The target is a C-type lysozyme inhibitor domain-containing protein from an unclassified Roseococcus, and the sequence used here may be just one domain of it. The site is a surface of β-strands and their connecting loops, where exposed backbone lies among aromatic, polar and positively charged side chains. The binder is a largely helical minibinder of 92 residues.

Target sequence: MMKHVFAAMLVFGTASAAQAQQSCLGPDRLAVQYAQTRPGSGGTWNYVARIANSSMQPIRFDVRFQMVNAQPNRDIYSTQTLNSRTFREYILANGTAIVDGTRITGNTRLICR

Starting binder: QEDEDEELSLEELAIILRFYRIYDRLYAAAAGAGPGGEYDMPSPSAFYEAAAREFPDRSAAQIRRLLRRFRRFQARMSLQGFEAAFEERARQ

Structure prediction before any mutation:
């Protein structure tokens, strides 16, 4: 148990991080770095993600988000571009509950273009 | 590279957690007007300088080693994920 979580994370993370379906994704390229719930208008909650391009080239991508009881922000559905070594904070959706950042990240899909 | 399979102590994991928090503070400061704007990422030297200030009694080599370990965790999990793993480990 004591070492189990980190050893398991290495195994799972290696497999997940090595998923080569999309060449623009990764910690040295395009990734969701952090996500959190922030106050929205009218007592609602915005689900926000920091998406960064850690590479030396511009990256074009789509962002999609889907979660139960959340209204996705369709304004960001057009293809996005992040220049080399920049980031943007995206309002992914608006909902009625505070949601933990790992759940926000898990419902975020980045698609290389 | 020298510790791919090596276990970390709770003290070392707590230091990694502090690195996650430094990282998020630097990005929060860099995110000027908030959502919608495109901002420059904090530089690698800014991360190193902030880490050195957090741990003034550690050598440059020690800070660089801890930053390498931090980046391996960062590639695999978020701050929230690391907090959950740390809390689970601490219950033992």
């Amino acid at each position: 148990m004591m070492k189990h979580v980190f050893a398991a994370m290495l195994v799972f993370g290696t497999a997940s991080a090595a998923q080569a379906q999309q060449s623009c994704l990764g910690p040295d390229r395009l990734a969701v770095q952090y996500a959190q719930t922030r106050p929205g208008s009218g007592g609602t909650w915005n689900y926000v993600a920091r998406i960064a391009n850690s590479s030396m080239q511009p990256i074009r991508f789509d962002v999609r988000f889907q979660m139960v009881n959340a209204q996705p922000n369709r304004d960001i559905y057009s293809t996005q571009t992040l220049n080399s070594r920049t980031f943007r904070e995206y309002i992914l959706a608006n909902g009625t509950a505070i949601v933990d950042g790992t759940r926000i990240t898990g419902n975020t899909r980045l698609i290389c273009r | 590279q020298e510790d791919e399979d090596e276990e970390l102590s709770l003290e070392e994991l707590a230091i990694i957690l502090r690195f996650y928090r430094i990282y998020d503070r630097l990005y929060a400061a860099a995110a000027g007007a908030g959502p919608g704007g495109e901002y420059d990422m904090p530089s690698p030297s800014a991360f190193y300088e902030a880490a050195a200030r957090e741990f003034p009694d550690r050598s440059a080599a020690q800070i660089r080693r801890l930053l390498r370990r931090f980046r391996r965790f960062q590639a695999r999990m978020s701050l929230q994920g690391f907090e959950a793993a740390f809390e689970e480990r601490a219950r033992q």

Every structure and every effect on binding described here is a computed estimate, presumably reasonable but never measured.

At the outset, the binder's first helix lies against target Gln33, Tyr34, Arg50 and Phe87. The loop that follows runs alongside target Arg85 through Glu89, while the later helices reach the target's hydrophobic N-terminal segment. Each trial mutates the best design so far, initially this starting binder, and is compared with it.

Consider first Glu38Ala with Gly81Met. The binder's loop residue Glu38 packs against target Leu82 and Thr86, hydrogen-bonds to Asn83 and Thr86, and forms a salt bridge with Arg88. Gly81, in the fourth helix, only grazes target Thr102. Predicted affinity is sharply lowered, and the pair is discarded. No reliable bound arrangement emerges. Alanine can supply none of the glutamate's polar interactions, a likely cause, although the added bulk at position 81 may also contribute.

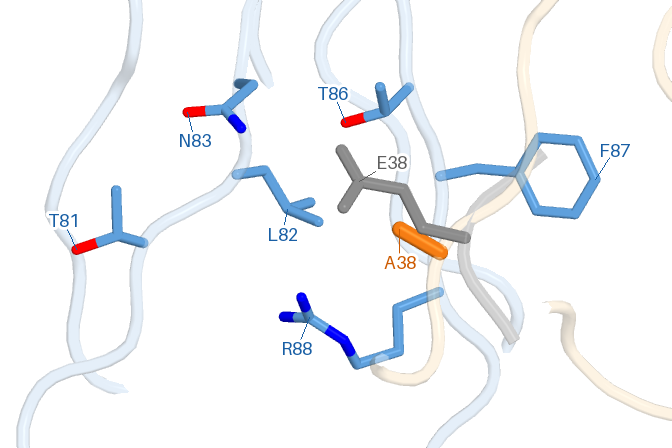
Glu38Ala near target Asn83, Thr86 and Arg88, with the old side chain gray, the new one orange and target residues blue. In every panel, a dashed line is a polar contact in that particular model; a bond that most other predictions lack is treated as absent in the text.

The next trial combines Glu7Leu and Asp40Glu, both in binder loops. Glu7 brushes target Met2 and Lys3, and Asp40 lightly touches target Arg85, Thr86 and Phe87. If these mutations are introduced, binding is expected to stay about the same, so neither is kept. Leu7 settles against target Val5 without evident benefit, and Glu40 remains as peripheral as the aspartate.

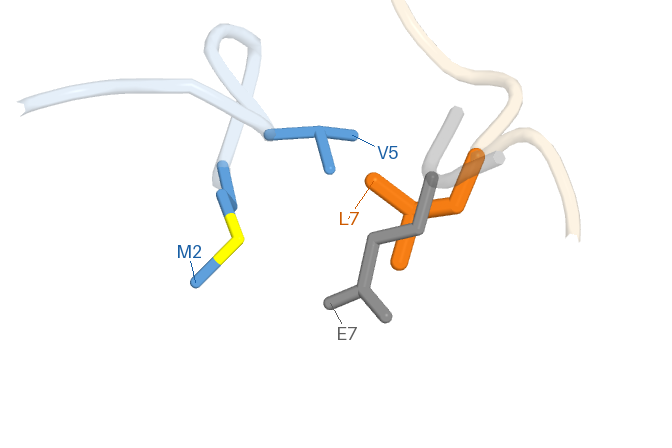
Glu7Leu near target Met2 and Val5, with the old binder laid onto the new pose.

Asp24Asn and Arg76Tyr alter the binder's first and third helices. Asp24 rests on target Tyr34 and forms a salt bridge with Arg50, while Arg76 lies against target Leu10. Computationally, this binder compares favorably with the starting design and becomes the best design so far. Asn24 still meets Tyr34 and now holds Arg50 by a hydrogen bond, Tyr76 stays on Leu10, and binder Ala31 gains contact with target Glu89. An aromatic ring plausibly suits a leucine neighbor better than a charged group does, but the two mutations cannot be credited separately.

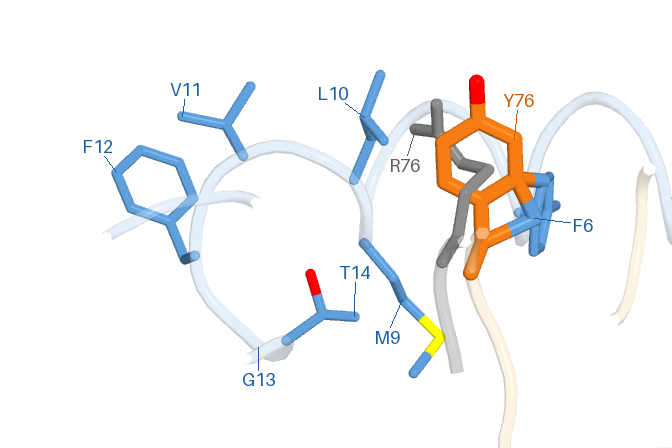
Arg76Tyr beside target Phe6, Met9, Leu10 and Thr14.

Ala31Phe and Tyr76Trp both enlarge a side chain. Ala31, in the first helix, sits against target Phe87 and Glu89, and Tyr76 against target Leu10. The combination is predicted to be strongly unfavorable for binding and is set aside. The binder no longer has a dependable placement. Crowding is a reasonable guess, especially where a phenyl ring must fit a space occupied by a methyl group, though either mutation could be responsible.

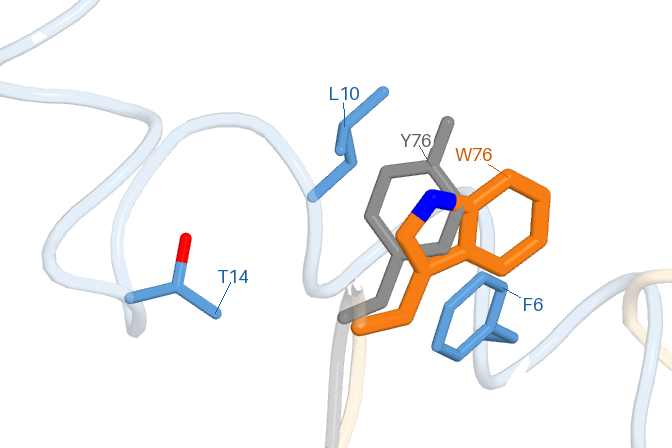
Tyr76Trp near target Phe6, Leu10 and Thr14, with the variant laid onto the earlier pose.

Another trial pairs Leu13Ile with Tyr39Ile. Leu13, in the first helix, has no persistent target contact at this stage. The loop residue Tyr39 packs against target Phe87 and shares a backbone hydrogen bond with it. Given these mutations, predicted binding drops steeply, and neither is retained. The model finds no convincing complex. Isoleucine might fit poorly beside Phe87 or disturb the helix at position 13, but the contacts do not settle the cause.

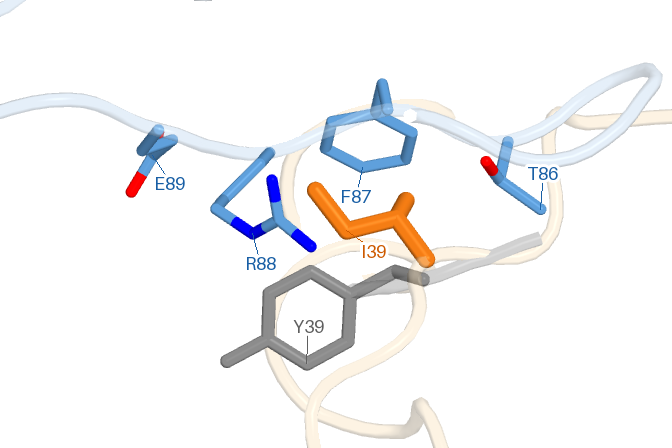
Tyr39Ile near target Thr86, Phe87 and Arg88, with the variant laid onto the earlier pose.

Glu38Trp is tried with Tyr76Phe, replacing the glutamate held among target Asn83, Thr86 and Arg88 and removing the hydroxyl from the ring beside target Leu10. In predicted binding, the variant is severely impaired and is rejected. Its position on the target is uncertain. The tryptophan is the likelier culprit, since a bulky, neutral indole cannot reproduce a carboxylate's interactions.

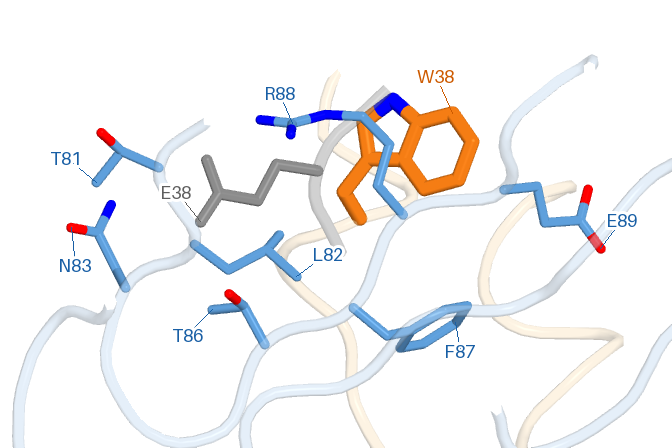
Glu38Trp near target Asn83, Thr86 and Arg88, with the variant laid onto the earlier pose.

Consider Leu13Met with Asn24Glu, both in the first helix. Leu13 has no regular partner on the target, whereas Asn24 touches target Tyr34 and hydrogen-bonds to Arg50. Predicted affinity is neither appreciably raised nor lowered, and the best design so far stands. Met13 finds no steady partner either, while Glu24 keeps Tyr34 and restores a salt bridge to Arg50. The binder shifts, and its Ala31 loses target Glu89. Position 24 apparently accepts either a neutral or a charged partner for the arginine.

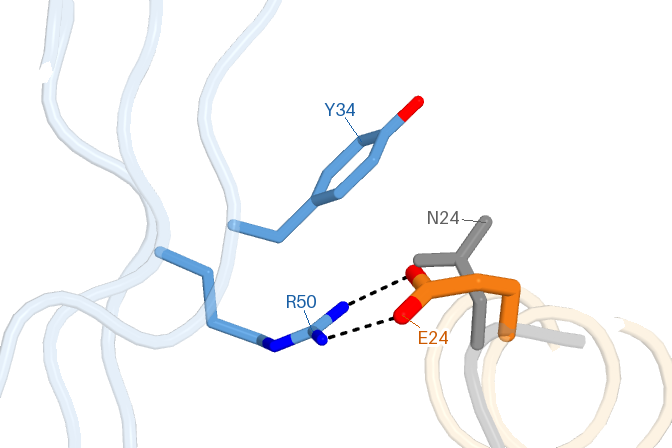
Asn24Glu beside target Tyr34 and Arg50.

Tyr39Asn and Met41Phe fall in the same binder loop. Tyr39 lies on target Phe87, and Met41 packs against target Ser54, Arg85 and Thr86, with backbone hydrogen bonds running to Phe87 and Arg85, respectively. If both are introduced, binding is expected to weaken greatly, so they go no further. No well-defined complex results. Asparagine offers Phe87 little nonpolar surface, and a rigid ring may not fit where flexible methionine does. Either could unsettle the backbone pairing.

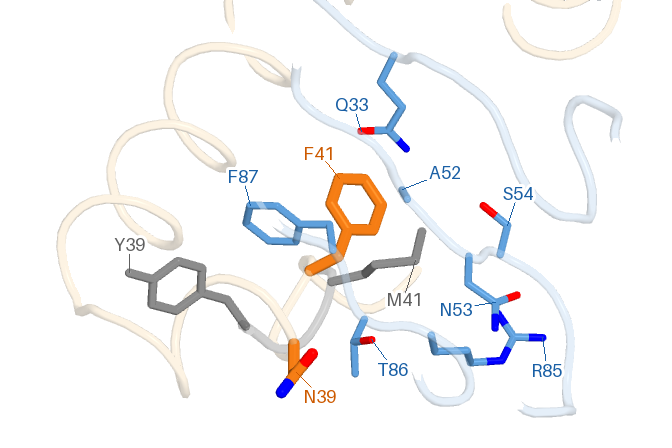
Met41Phe and Tyr39Asn near target Ser54, Arg85, Thr86 and Phe87, with the variant laid onto the earlier pose.

Gly37Leu and Glu38Asn change adjacent loop residues. Gly37 skims target Phe87, Arg88 and Glu89, while Glu38 makes its polar contacts with target Asn83, Thr86 and Arg88. Computationally, this binder compares very unfavorably with the best design so far and is dropped. It cannot be placed with confidence. Asparagine can form hydrogen bonds, but it is shorter than glutamate and uncharged, so it probably cannot serve the same partners. The leucine may add strain.

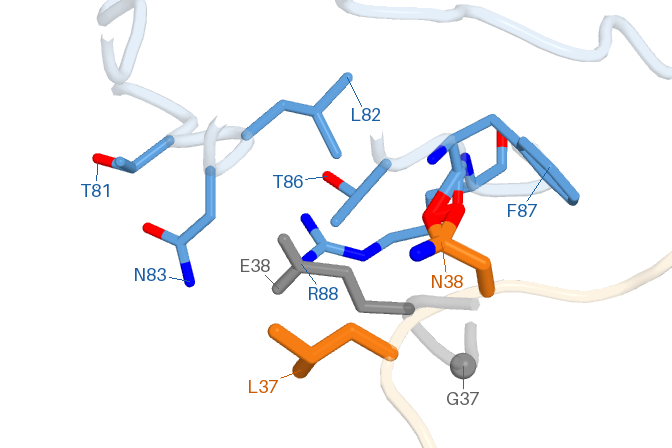
Glu38Asn and Gly37Leu near target Asn83, Thr86, Phe87 and Arg88.

Glu38Leu comes with Leu79Ile. Glu38 is the salt-bridge partner of target Arg88, and Leu79, in the fourth helix, makes only glancing contact with target Tyr34. The pair is predicted to be highly unfavorable for binding and is not adopted. Again the docking is unresolved. Leucine approaches glutamate in size, which suggests that filling this space is not enough without polar atoms, although Ile79 is not tested alone.

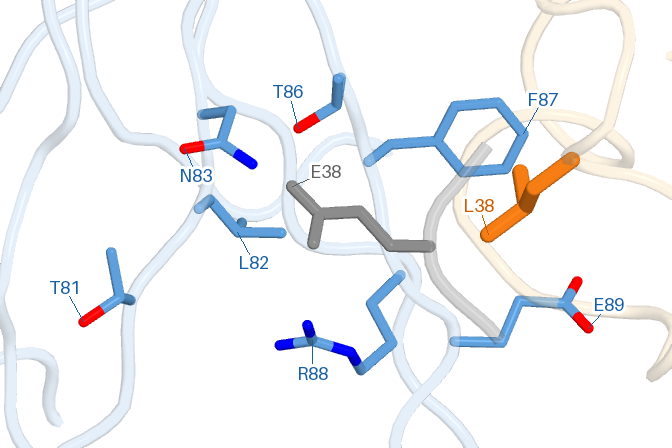
Glu38Leu near target Asn83, Thr86 and Arg88, with the variant laid onto the earlier pose.

Tyr27Ala and Tyr39Val remove the binder's aromatic rings around target Phe87. Tyr27, in the first helix, also packs against target Gln33 and Arg50 and hydrogen-bonds to Gln33, while Tyr39 pairs with the Phe87 backbone. Given these mutations, predicted binding rises markedly, and the variant becomes the best design so far. Ala27 still touches Arg50 and Phe87 but gives up Gln33, and Val39 preserves both the packing and the backbone bond.

The binder also moves. Its Gln74 reaches target Gln33, its Ala75 meets target Gly26, and its Glu38 packs against target Asn83. In exchange, binder Ala30 leaves target Phe87, and binder Ala31 and Gly36 lose their links to target Glu89. Smaller side chains may let the binder seat itself better. Because the similar isoleucine at 39 fared badly in a design that still had Tyr27, the gain may depend on the combination and cannot be assigned to valine alone.

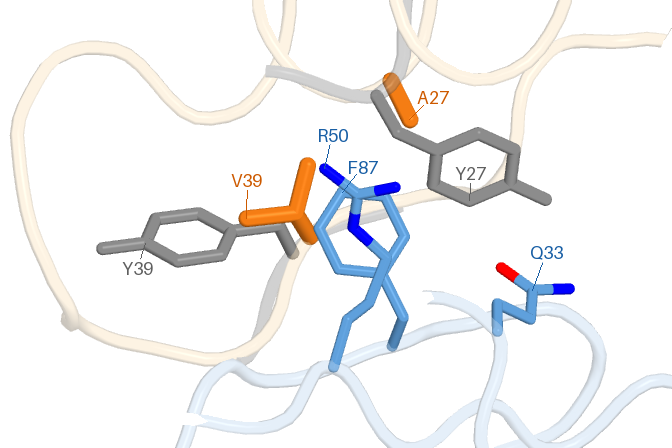
Tyr27Ala and Tyr39Val beside target Gln33, Arg50 and Phe87.

Gly37Asp and Met41Leu return to the loop, where Gly37 grazes target Phe87 and Arg88, and Met41 lies against target Ser54, Arg85 and Thr86. In predicted binding, the variant is essentially unchanged and is not carried forward. Asp37 stays marginal. Leu41 retains the methionine's contacts, including the backbone bond, and adds Phe87, while binder Gly36 forms backbone hydrogen bonds to target Arg88 and Glu89. These additions bring no evident gain, but they suggest that position 41 tolerates another aliphatic residue and that glycine is not essential at 37.

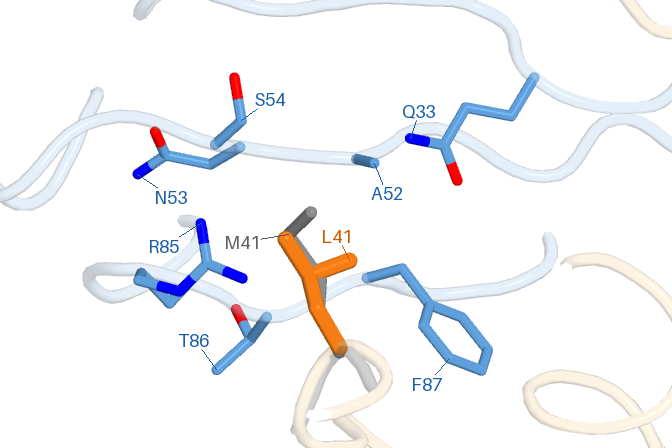
Met41Leu beside target Ser54, Arg85, Thr86 and Phe87.

Consider Glu7Gln with Leu8Tyr, in the binder's N-terminal loop, where neither original residue touches the target consistently. Predicted affinity is greatly lowered, and both are discarded. No trustworthy bound structure is obtained, a result the contacts do not explain.

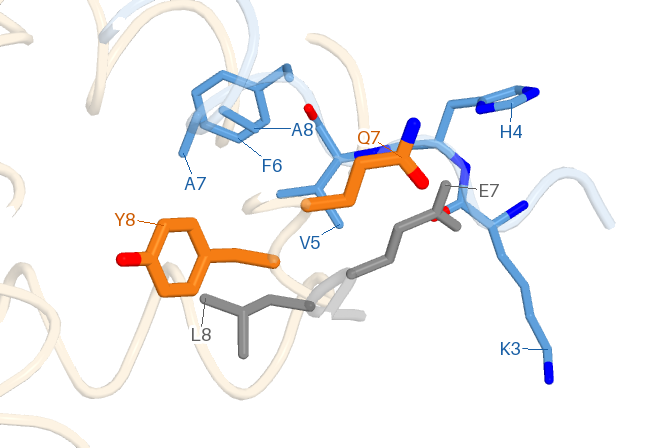
Glu7Gln and Leu8Tyr near target Lys3 through Ala8, with the variant laid onto the earlier pose.

Glu38Gln is combined with Gln74Ser. Glu38 still engages target Leu82, Asn83, Thr86 and Arg88, and Gln74, in the third helix, rests on target Gln33. If these mutations are introduced, binding is expected to weaken substantially, so neither is kept. Gln38 maintains hydrogen bonds to Asn83 and Thr86 and adds one to the target's Thr81 backbone, but the Arg88 salt bridge is gone. Ser74 leaves Gln33 and merely brushes target Pro27.

As the binder shifts, its Gly36 gains a hydrogen bond to Arg88, but its Asn24, Ala75 and Ser78 lose their packing on target Tyr34, Gly26 and Gln33, respectively. Together with the other replacements at 38, this points to a need for negative charge, though the shorter side chain at 74 may share the blame.

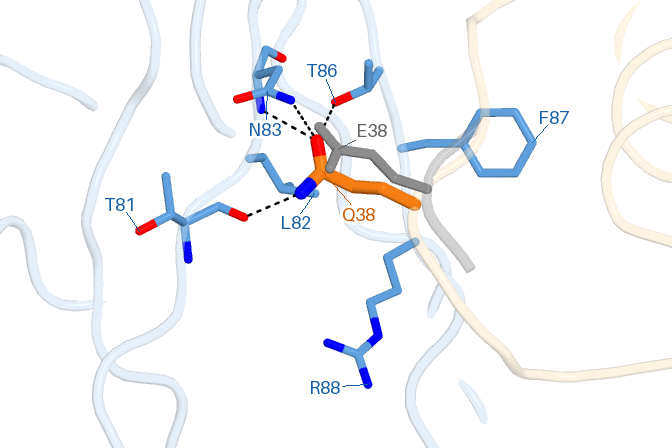
Glu38Gln beside target Thr81, Asn83, Thr86 and Arg88.

Ala75Val and Phe82Tyr lie in the third and fourth helices. Ala75 fits against target Gly26 and Pro27, while Phe82 now has no steady target contact. Computationally, this binder compares very poorly with the best design so far, which remains in place. Val75 only just reaches Pro27, and Tyr82 finds no lasting partner. Binder Gln74 and Gln80 also lose contact with target Gln33 and Ala35, respectively. The branched valine probably holds this part of the binder away from the surface, although an indirect effect of Tyr82 is possible.

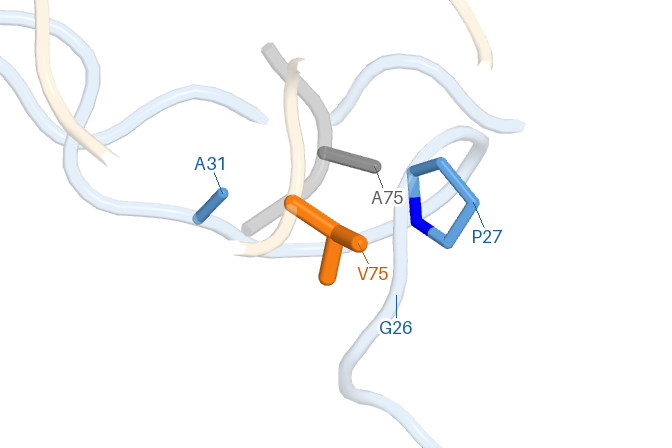
Ala75Val beside target Gly26, Pro27 and Ala31.

Glu7Leu is tried again, now with Arg58Phe. Both positions are in binder loops, without sustained target contact. The pair is predicted to be neutral for binding and is left out. Neither new side chain engages the target consistently, so the added hydrophobic surface presumably has nothing to act on.

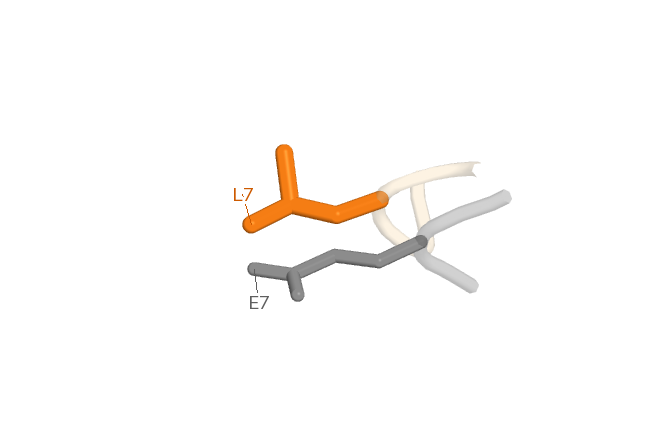
Glu7Leu, with the old binder laid onto the new pose and no target residue close enough to be drawn.

The best design overall carries Asp24Asn, Tyr27Ala, Tyr39Val and Arg76Tyr. Its interface is modelled with confidence, and it is predicted to bind far better than the starting binder.

Final binder: QEDEDEELSLEELAIILRFYRIYNRLAAAAAGAGPGGEVDMPSPSAFYEAAAREFPDRSAAQIRRLLRRFRRFQAYMSLQGFEAAFEERARQ

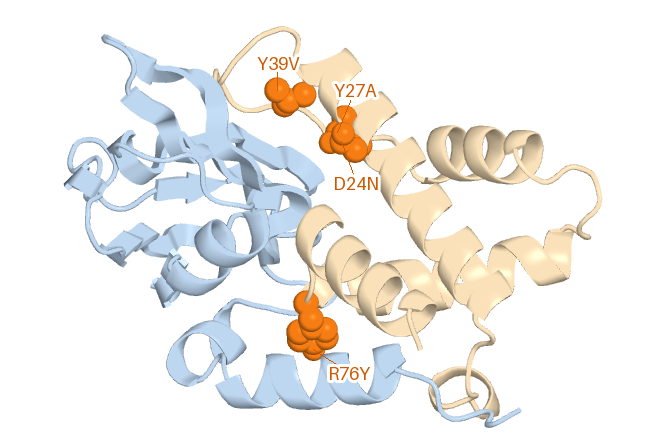
The whole final complex, with the target pale blue, the binder pale orange and the side chains that differ from the start as orange spheres.

The predictions favor a binder that lays a loop along the target's Arg85 to Phe87 backbone and presents glutamate at position 38 to target Asn83, Thr86 and Arg88. Every variant lacking that glutamate fares much worse, although each carries a second mutation. They also favor compact nonpolar residues around target Phe87, namely alanine at binder positions 27 and 31 together with valine at 39, and methionine or leucine at 41. In the first helix, Tyr23 hydrogen-bonds to target Gln33, and position 24 suits a polar partner for target Arg50, with asparagine or glutamate serving comparably.

A second patch is formed by the binder's later helices. Gln74 meets target Gln33, while the small Ala75 and the aromatic Tyr76 lie against target Gly26 and Pro27, the tyrosine having left its earlier partner, Leu10. Binder Ser78, Leu79 and Gln80 hydrogen-bond to the target backbone at Val32, Gln33 and Ala35, respectively. The predictions argue against removing the charge at 38, and more tentatively against aromatic bulk at 31 or 41, a polar residue at 39, a shorter side chain at 74 or branching at 75. Hydrophobic residues added away from these patches bring no predicted benefit.